# Nanobody replacements at the CutA interface

Target, the bacterial divalent-cation tolerance protein CutA: MDAIIQVTTTGDDRNMMEKIGRIIVEQRLASCAQISGPFKSIYWWKGNIEETEEWSCILKSTKAHYEEIQNKIKELHSYDVPEIISVEINRTLPDYEQWVREETANH

Starting nanobody (VHH): QVQLVESGGGLVQAGGSLRLSCAASGFSIGRRTMYWYRQAPGKEREWVAAIGYLGEGAEYADSVKGRFTISRDNAKNTVYLQMNSLKPEDTAVYYCYVKYGDGYWGQGTQVTVSA

Folding the sequences together gives this model.
Amino acid sequence: MDAIIQVTTTGDDRNMMEKIGRIIVEQRLASCAQISGPFKSIYWWKGNIEETEEWSCILKSTKAHYEEIQNKIKELHSYDVPEIISVEINRTLPDYEQWVREETANH
Amino acid sequence: QVQLVESGGGLVQAGGSLRLSCAASGFSIGRRTMYWYRQAPGKEREWVAAIGYLGEGAEYADSVKGRFTISRDNAKNTVYLQMNSLKPEDTAVYYCYVKYGDGYWGQGTQVTVSA
């Protein structure tokens, strides 16, 4: 059975994160999108520690959709190299899993 | 609102120099590739230079390599184009560009190089 996944992308524009989530859900690539933030991002850039404010977009879907989700995020995101990562969910409330599969199936 | 405003254009004799500025507002340039394009009279808009967030940084069109330098000041949210050894064929309107949504262009700044 195709695995349930959680996909995460982040960015420094809340409206961009919301737009990404809305489009992906509207296209049935994910059952839902959860936007959160702001949070502080701390990272190395050209030998310096940088600190920025970001928001996340968290998507629930199935593994078969990952590549299409990744491609859509790349299309919509304005970063050169955005964070786009996926984790497989090993345990799910059965009715929630069914809902995720139904909402990301062909309609 | 995302906005790009170019400045620093003008009239210069061949062999001279100009420095263009592109001030960005409504977004941070720090995580994005910034571009310069130009459009000469009667010609299509052409890419001139790009400066990226990751990787090697700057890239240039062959026609300007060695003469133009793109740089950025993330603290001022501004991109620069230093143009040296200018030639009459560099005469054009110069535009700043960023991929943000469908893309945003500045209004452009005129550079005229006289013989």

The site on CutA has an aromatic and acidic patch around Y43, W45, E50 and E54, a stretch from E75 to P82 that runs from helix into loop, and an edge where D12 and D13 lead into the helical N15, M16 and K19. Numbering is sequential along each chain and follows no antibody scheme.

All structures and binding effects here are computed predictions, not experimental findings. Each step is compared with the reference, meaning the best design so far.

## CDR1 and CDR2 around D12 and W45

Step 1. Evaluating S28I suggests essentially unchanged predicted binding, so the starting design remains the reference. Serine and isoleucine at this CDR1 position both just graze target D12. Elsewhere the shifts may cancel: binder Y53 gains contact with target Y43 and binder L54 a backbone hydrogen bond to target D80, while binder T33 lets go of D80 and binder R32 of target Y79.

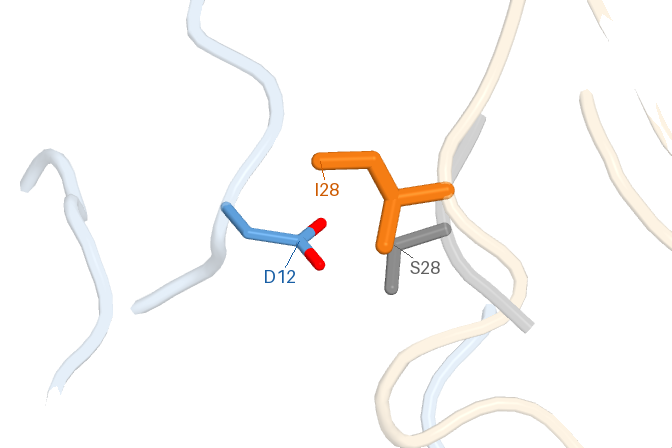
S28I beside target D12, with the old side chain gray, the new one orange and target residues blue. Throughout, dashed lines are the polar contacts of just the one model drawn; the text goes by what most predictions agree on, which may be fewer bonds.

Step 2. For S28T+G30F+Y53F+Y100R, the prediction is worse binding, and the set is dropped. In the reference, Y53 in CDR2 rests against target W45 and D80, Y100 in CDR3 meets target D13 and S78, and the CDR1 pair makes little contact. The variant cannot be placed reliably, so no single replacement takes the blame.

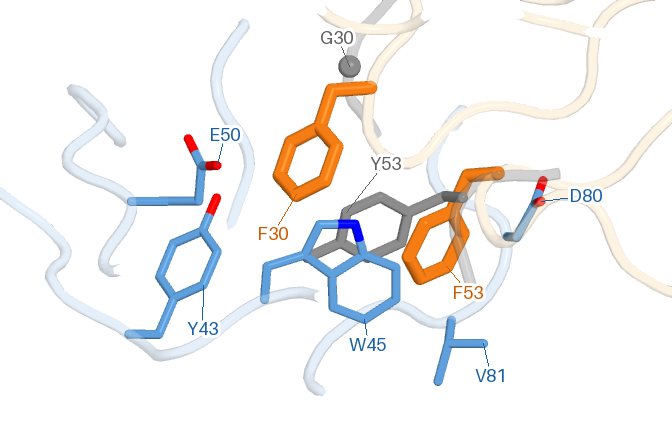
Y53F and G30F with target Y43, W45, E50, D80 and V81.

Step 3. In the L54F variant, modelled binding is about as strong as in the reference, and leucine stays. This CDR2 leucine lies against target W45 and V81, whereas phenylalanine keeps only V81. The larger ring brings no evident benefit.

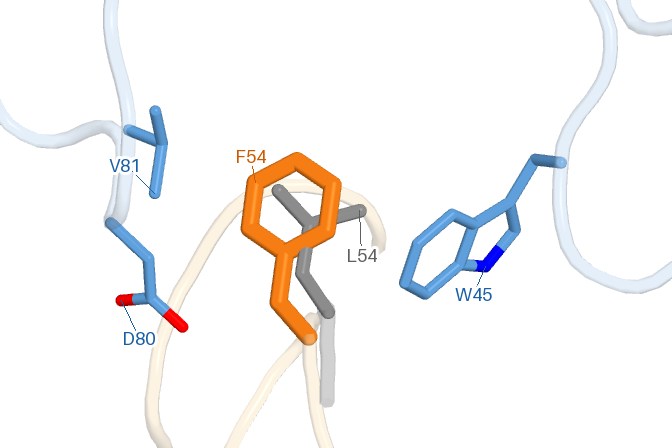
L54F with target W45, D80 and V81.

## CDR3 at D13, CDR1 at the aromatic patch

Step 4. Carrying Y100S, the binder is predicted to bind less well, so tyrosine stays. Y100 hydrogen-bonds to target D13 and leans on D13 and S78, while the serine variant has no dependable placement. Serine may give up those contacts without supplying anything in exchange.

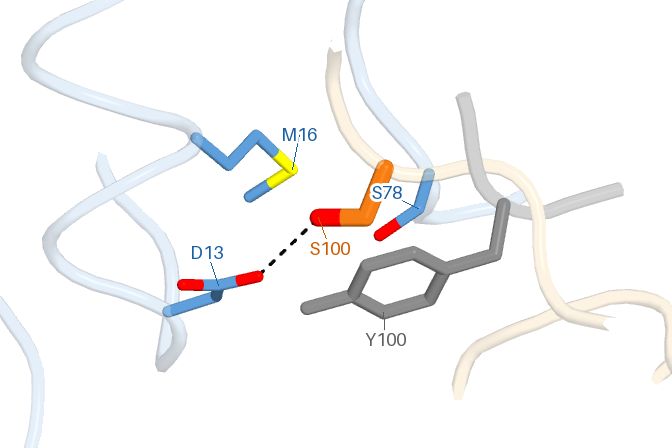
Y100S with target D13, M16 and S78.

Step 5. In the computed complex, G30H+T33S+E56D+Y104W binds more favorably and becomes the reference. Where glycine made no steady contact, H30 in CDR1 hydrogen-bonds to target Y43 and lies against W45 and E50. Neighboring binder R31 now touches W45 too. Binder S33 keeps threonine's hydrogen bonds to target D80, and positions 56 and 104 make no lasting contact before or after. Histidine's polar ring suits this patch and is a plausible contributor, though it is not tested alone.

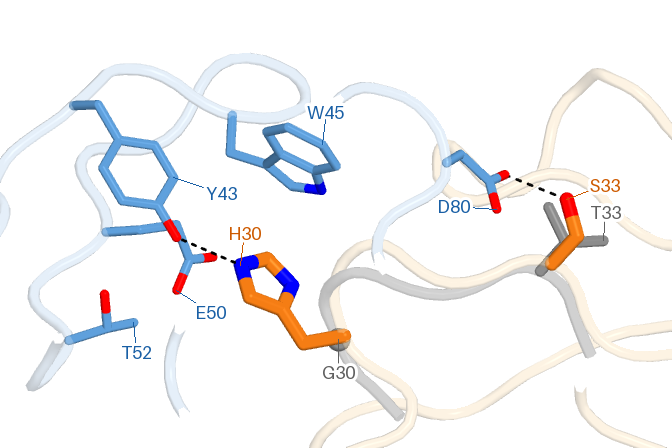
G30H and T33S with target Y43, W45, E50, T52 and D80.

## Along the target's E75 to V81 stretch

Step 6. The model predicts that K99R leaves the interface about as strong, and lysine is retained. In the current reference, this CDR3 lysine hydrogen-bonds to the backbone of target K74, E75 and H77. Arginine keeps E75 and H77, suggesting that either long, positive donor can serve.

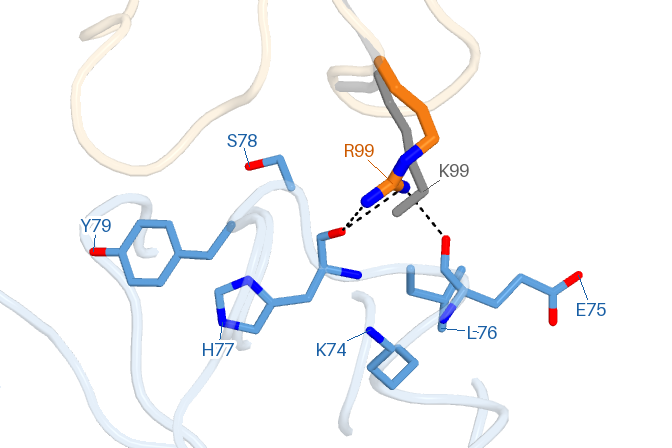
K99R with the target stretch from K74 to Y79.

Step 7. Evaluating R31Y+S33W+Y53R+L54E suggests far poorer predicted binding, and none is kept. In the reference, R31 in CDR1 forms a salt bridge with target E54, binder S33 and Y53 hold target D80, and binder L54 lies against target W45 and K46. No trustworthy arrangement emerges for the variant. Lost charge pairing, crowding at D80 and new charges on a nonpolar surface are all possible causes.

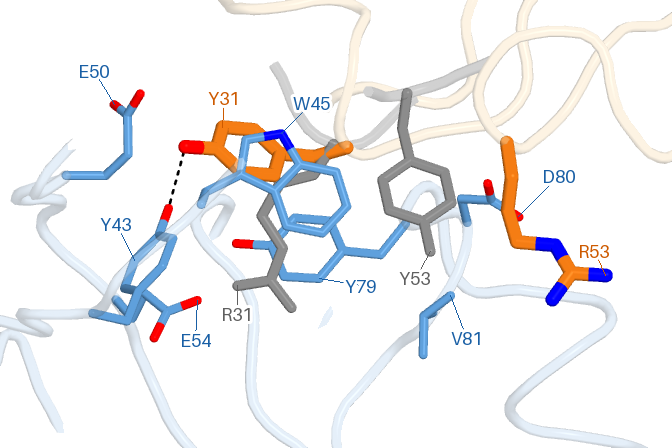
R31Y and Y53R with target W45, E54, Y79, D80 and V81.

Step 8. For R31V alone, the prediction is far worse binding, so arginine stays. Besides pairing with target E54, R31 runs along W45 and Y79 and hydrogen-bonds to the backbone of D80 and V81. The valine variant cannot be positioned with confidence. A short, branched side chain presumably lacks both the reach and the charge this spot calls for.

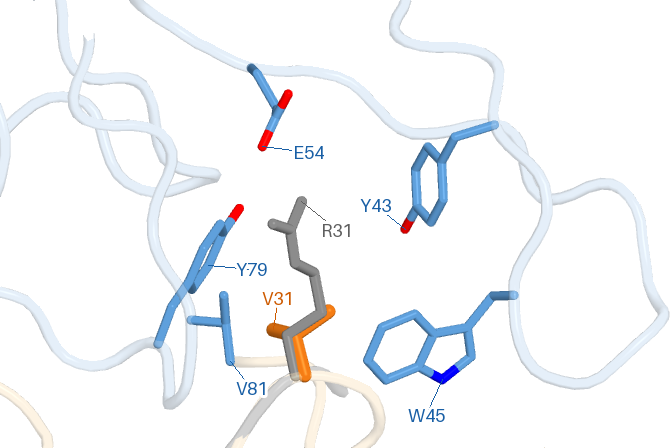
R31V with target Y43, W45, E54, Y79 and V81.

Step 9. In the H30Y+R31L+L54F+Y100N variant, predicted binding is far weaker, and the reference stands. The replaced residues contact the target's aromatic patch, E54 and D13, but the new complex is too uncertain to read. Given R31V, losing the arginine could be enough, although the other replacements may contribute.

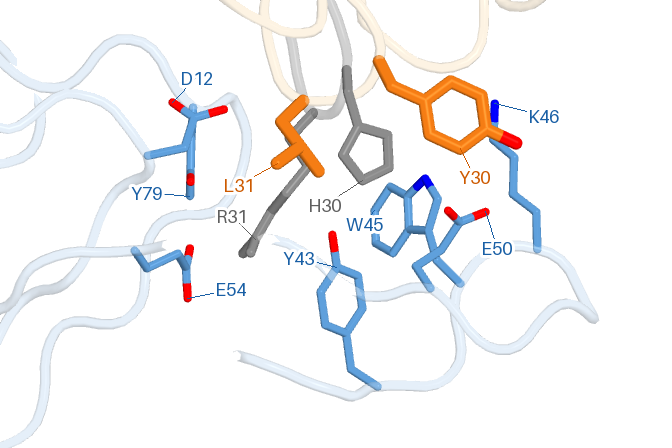
R31L and H30Y with target Y43, W45, E50, E54 and Y79.

Step 10. Carrying Y100G, the binder improves in predicted binding and becomes the reference. Tyrosine's contacts with target D13 go, and glycine only skims target E75 through S78. Binder G101 gains a backbone-to-backbone hydrogen bond with E75, while binder K99 trades E75 for the backbone of target Y79 and settles against S78. Binder Y53 loses its backbone bond to target D80.

Since Y100S fared worse, simply shrinking the side chain is an unlikely explanation. Glycine may permit a loop shape that serine does not, though the two were tried in different references.

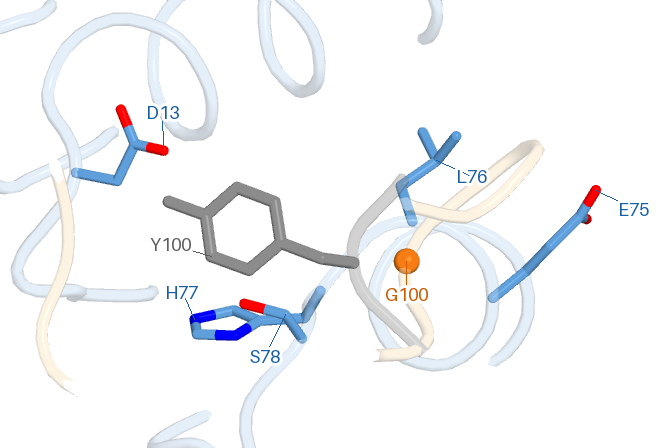
Y100G with target D13, E75, L76, H77 and S78.

## The D12 to K19 edge and the contacts around D80

Step 11. In the modelled complex, S28M+S33D+Y53L+G101P binds far less favorably and is discarded. Binder D33 puts a negative charge beside target D80, where serine made hydrogen bonds. Binder L53 keeps target W45 but loses D80 and V81, and P101 trades the bond to target E75 for contact with M16 and K19.

There are gains, including a backbone hydrogen bond from binder M28 to target D12 and a salt bridge from binder D102 to target K19. Repulsion and lost packing around D80 plausibly outweigh them, but neither is isolated.

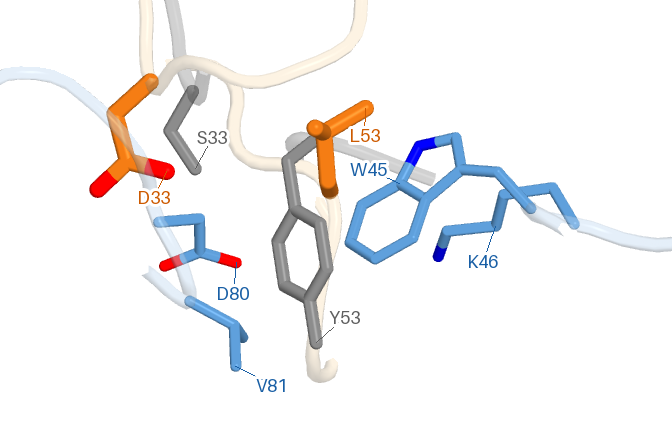
Y53L and S33D with target W45, K46, D80 and V81.

Step 12. The model predicts that S28T+I29F+G52N+G101S strengthens the interface, making this the reference. Binder T28 hydrogen-bonds to target D12, which serine only grazed. Binder S101 gives up target E75 for backbone hydrogen bonds to D13 and K19, and nestles against N15 and M16. Binder F29 has no steady contact, and N52 just brushes target D80.

Elsewhere, binder Y53 and K99 regain their bonds to target D80 and E75, and binder W104 reaches target D13, while binder R31, L54 and K99 shed some contact. Small polar residues seem to suit this largely polar edge, but the credit belongs to the set.

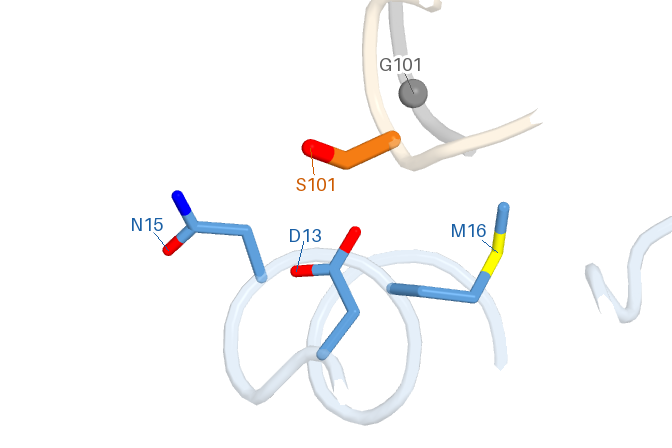
G101S with target D13, N15 and M16, the old binder overlaid on the new pose.

Step 13. Evaluating H30F+S33T+N52G+W104Y suggests far poorer predicted binding, so the reference holds. Binder F30 still covers target Y43, W45 and E50 but cannot make histidine's hydrogen bond to Y43. The other replacements restore starting residues: T33 keeps the bonds to target D80, G52 still brushes it, and Y104 hydrogen-bonds to target D13 where tryptophan rested against it.

Binder L54 also slips from target W45 to K46, and binder S101 loses its bond to D13. The missing hydrogen bonds may matter, but these modest changes do not fully explain so large a drop.

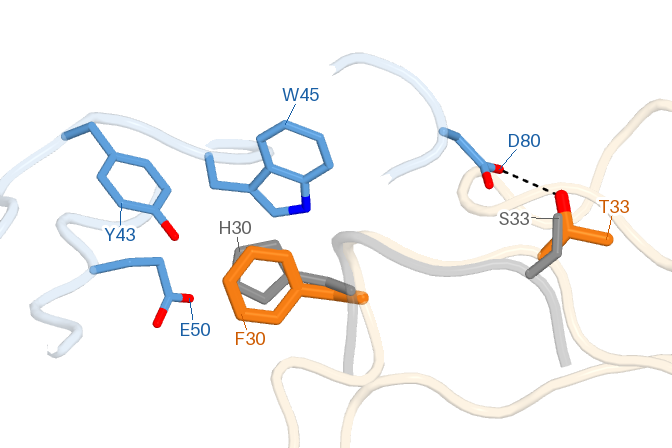
H30F and S33T with target Y43, W45, E50 and D80.

Step 14. For H30V+R31N+R32T+S33R, the prediction is far worse binding, and the set is rejected. The salt bridges from binder R31 and R32 to target E54 and D12 vanish, along with this segment's hydrogen bonds to target Y43 and D80. The nanobody sits differently, with N31 at target M16 and L76, T32 at target S78, R33 at target D12 and D13, and V30 without a steady partner. This suggests that these CDR1 residues together set the orientation.

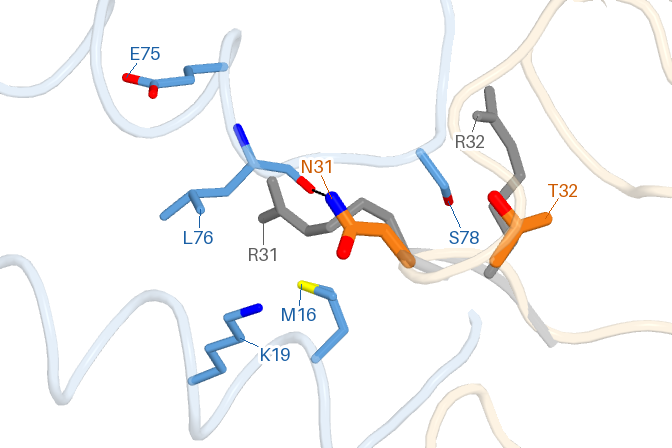
R31N and R32T with target M16, K19, E75, L76 and S78, the old binder overlaid on the new pose.

## The ends of CDR1 and CDR2

Step 15. In the M34L variant, computed binding is about as strong as in the reference, so methionine stays. Neither residue at this CDR1 position contacts CutA steadily, which fits a neutral hydrophobic swap.

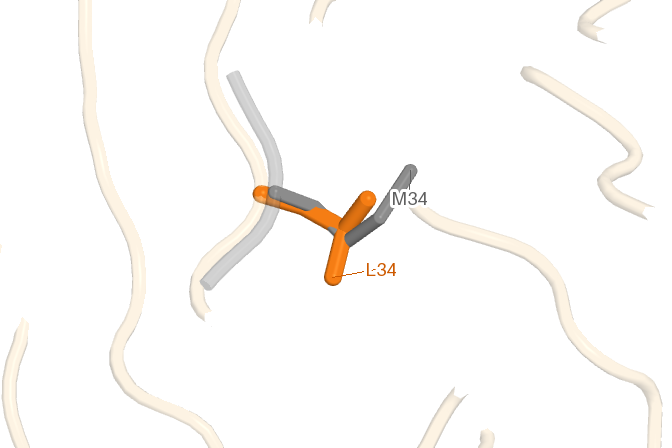
M34L, with no target residue near enough to draw.

Step 16. Carrying G57S, the binder is essentially unchanged in predicted binding, and glycine stays. This CDR2 position has no lasting target contact either way, so the added hydroxyl apparently finds no partner on CutA.

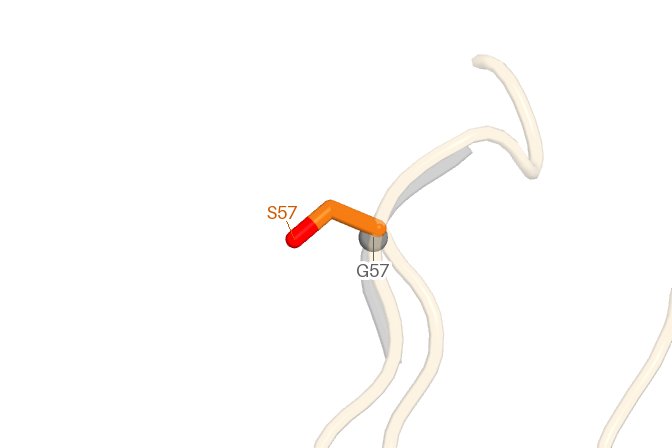
G57S, with no target residue within drawing range.

## The interface as a whole

The best design comes from step 12 and carries S28T+I29F+G30H+T33S+G52N+E56D+Y100G+G101S+Y104W. Its predicted binding is far better than that of the start, with moderate confidence in the modelled interface.

Final sequence: QVQLVESGGGLVQAGGSLRLSCAASGFTFHRRSMYWYRQAPGKEREWVAAINYLGDGAEYADSVKGRFTISRDNAKNTVYLQMNSLKPEDTAVYYCYVKGSDGWWGQGTQVTVSA

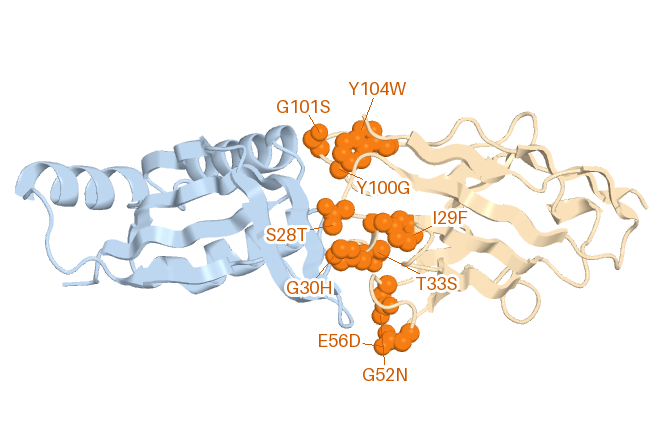
The final complex, with CutA pale blue, the nanobody pale orange and side chains that differ from the start as orange spheres.

The predictions favor a CDR1 that complements CutA's acidic and aromatic surface. Arginine at binder position 31, reaching target E54, has the most direct support. Contacts and combined replacements also point to R32 and T28 for target D12, a hydrogen-bonding ring such as H30 for target Y43, and a small hydroxyl residue at 33 for target D80.

In CDR2, they favor Y53 and a hydrophobic residue at 54 against target W45 and V81. In CDR3, they favor lysine or arginine at 99 for the target backbone and glycine at 100, with S101 and W104 lining the edge around target D13.

They argue against removing the binder's CDR1 arginines or putting serine at 100 and, less directly, against charge or bulk at 33 and charges at 53 and 54. Conservative replacements at 34 and 57 are expected to change little.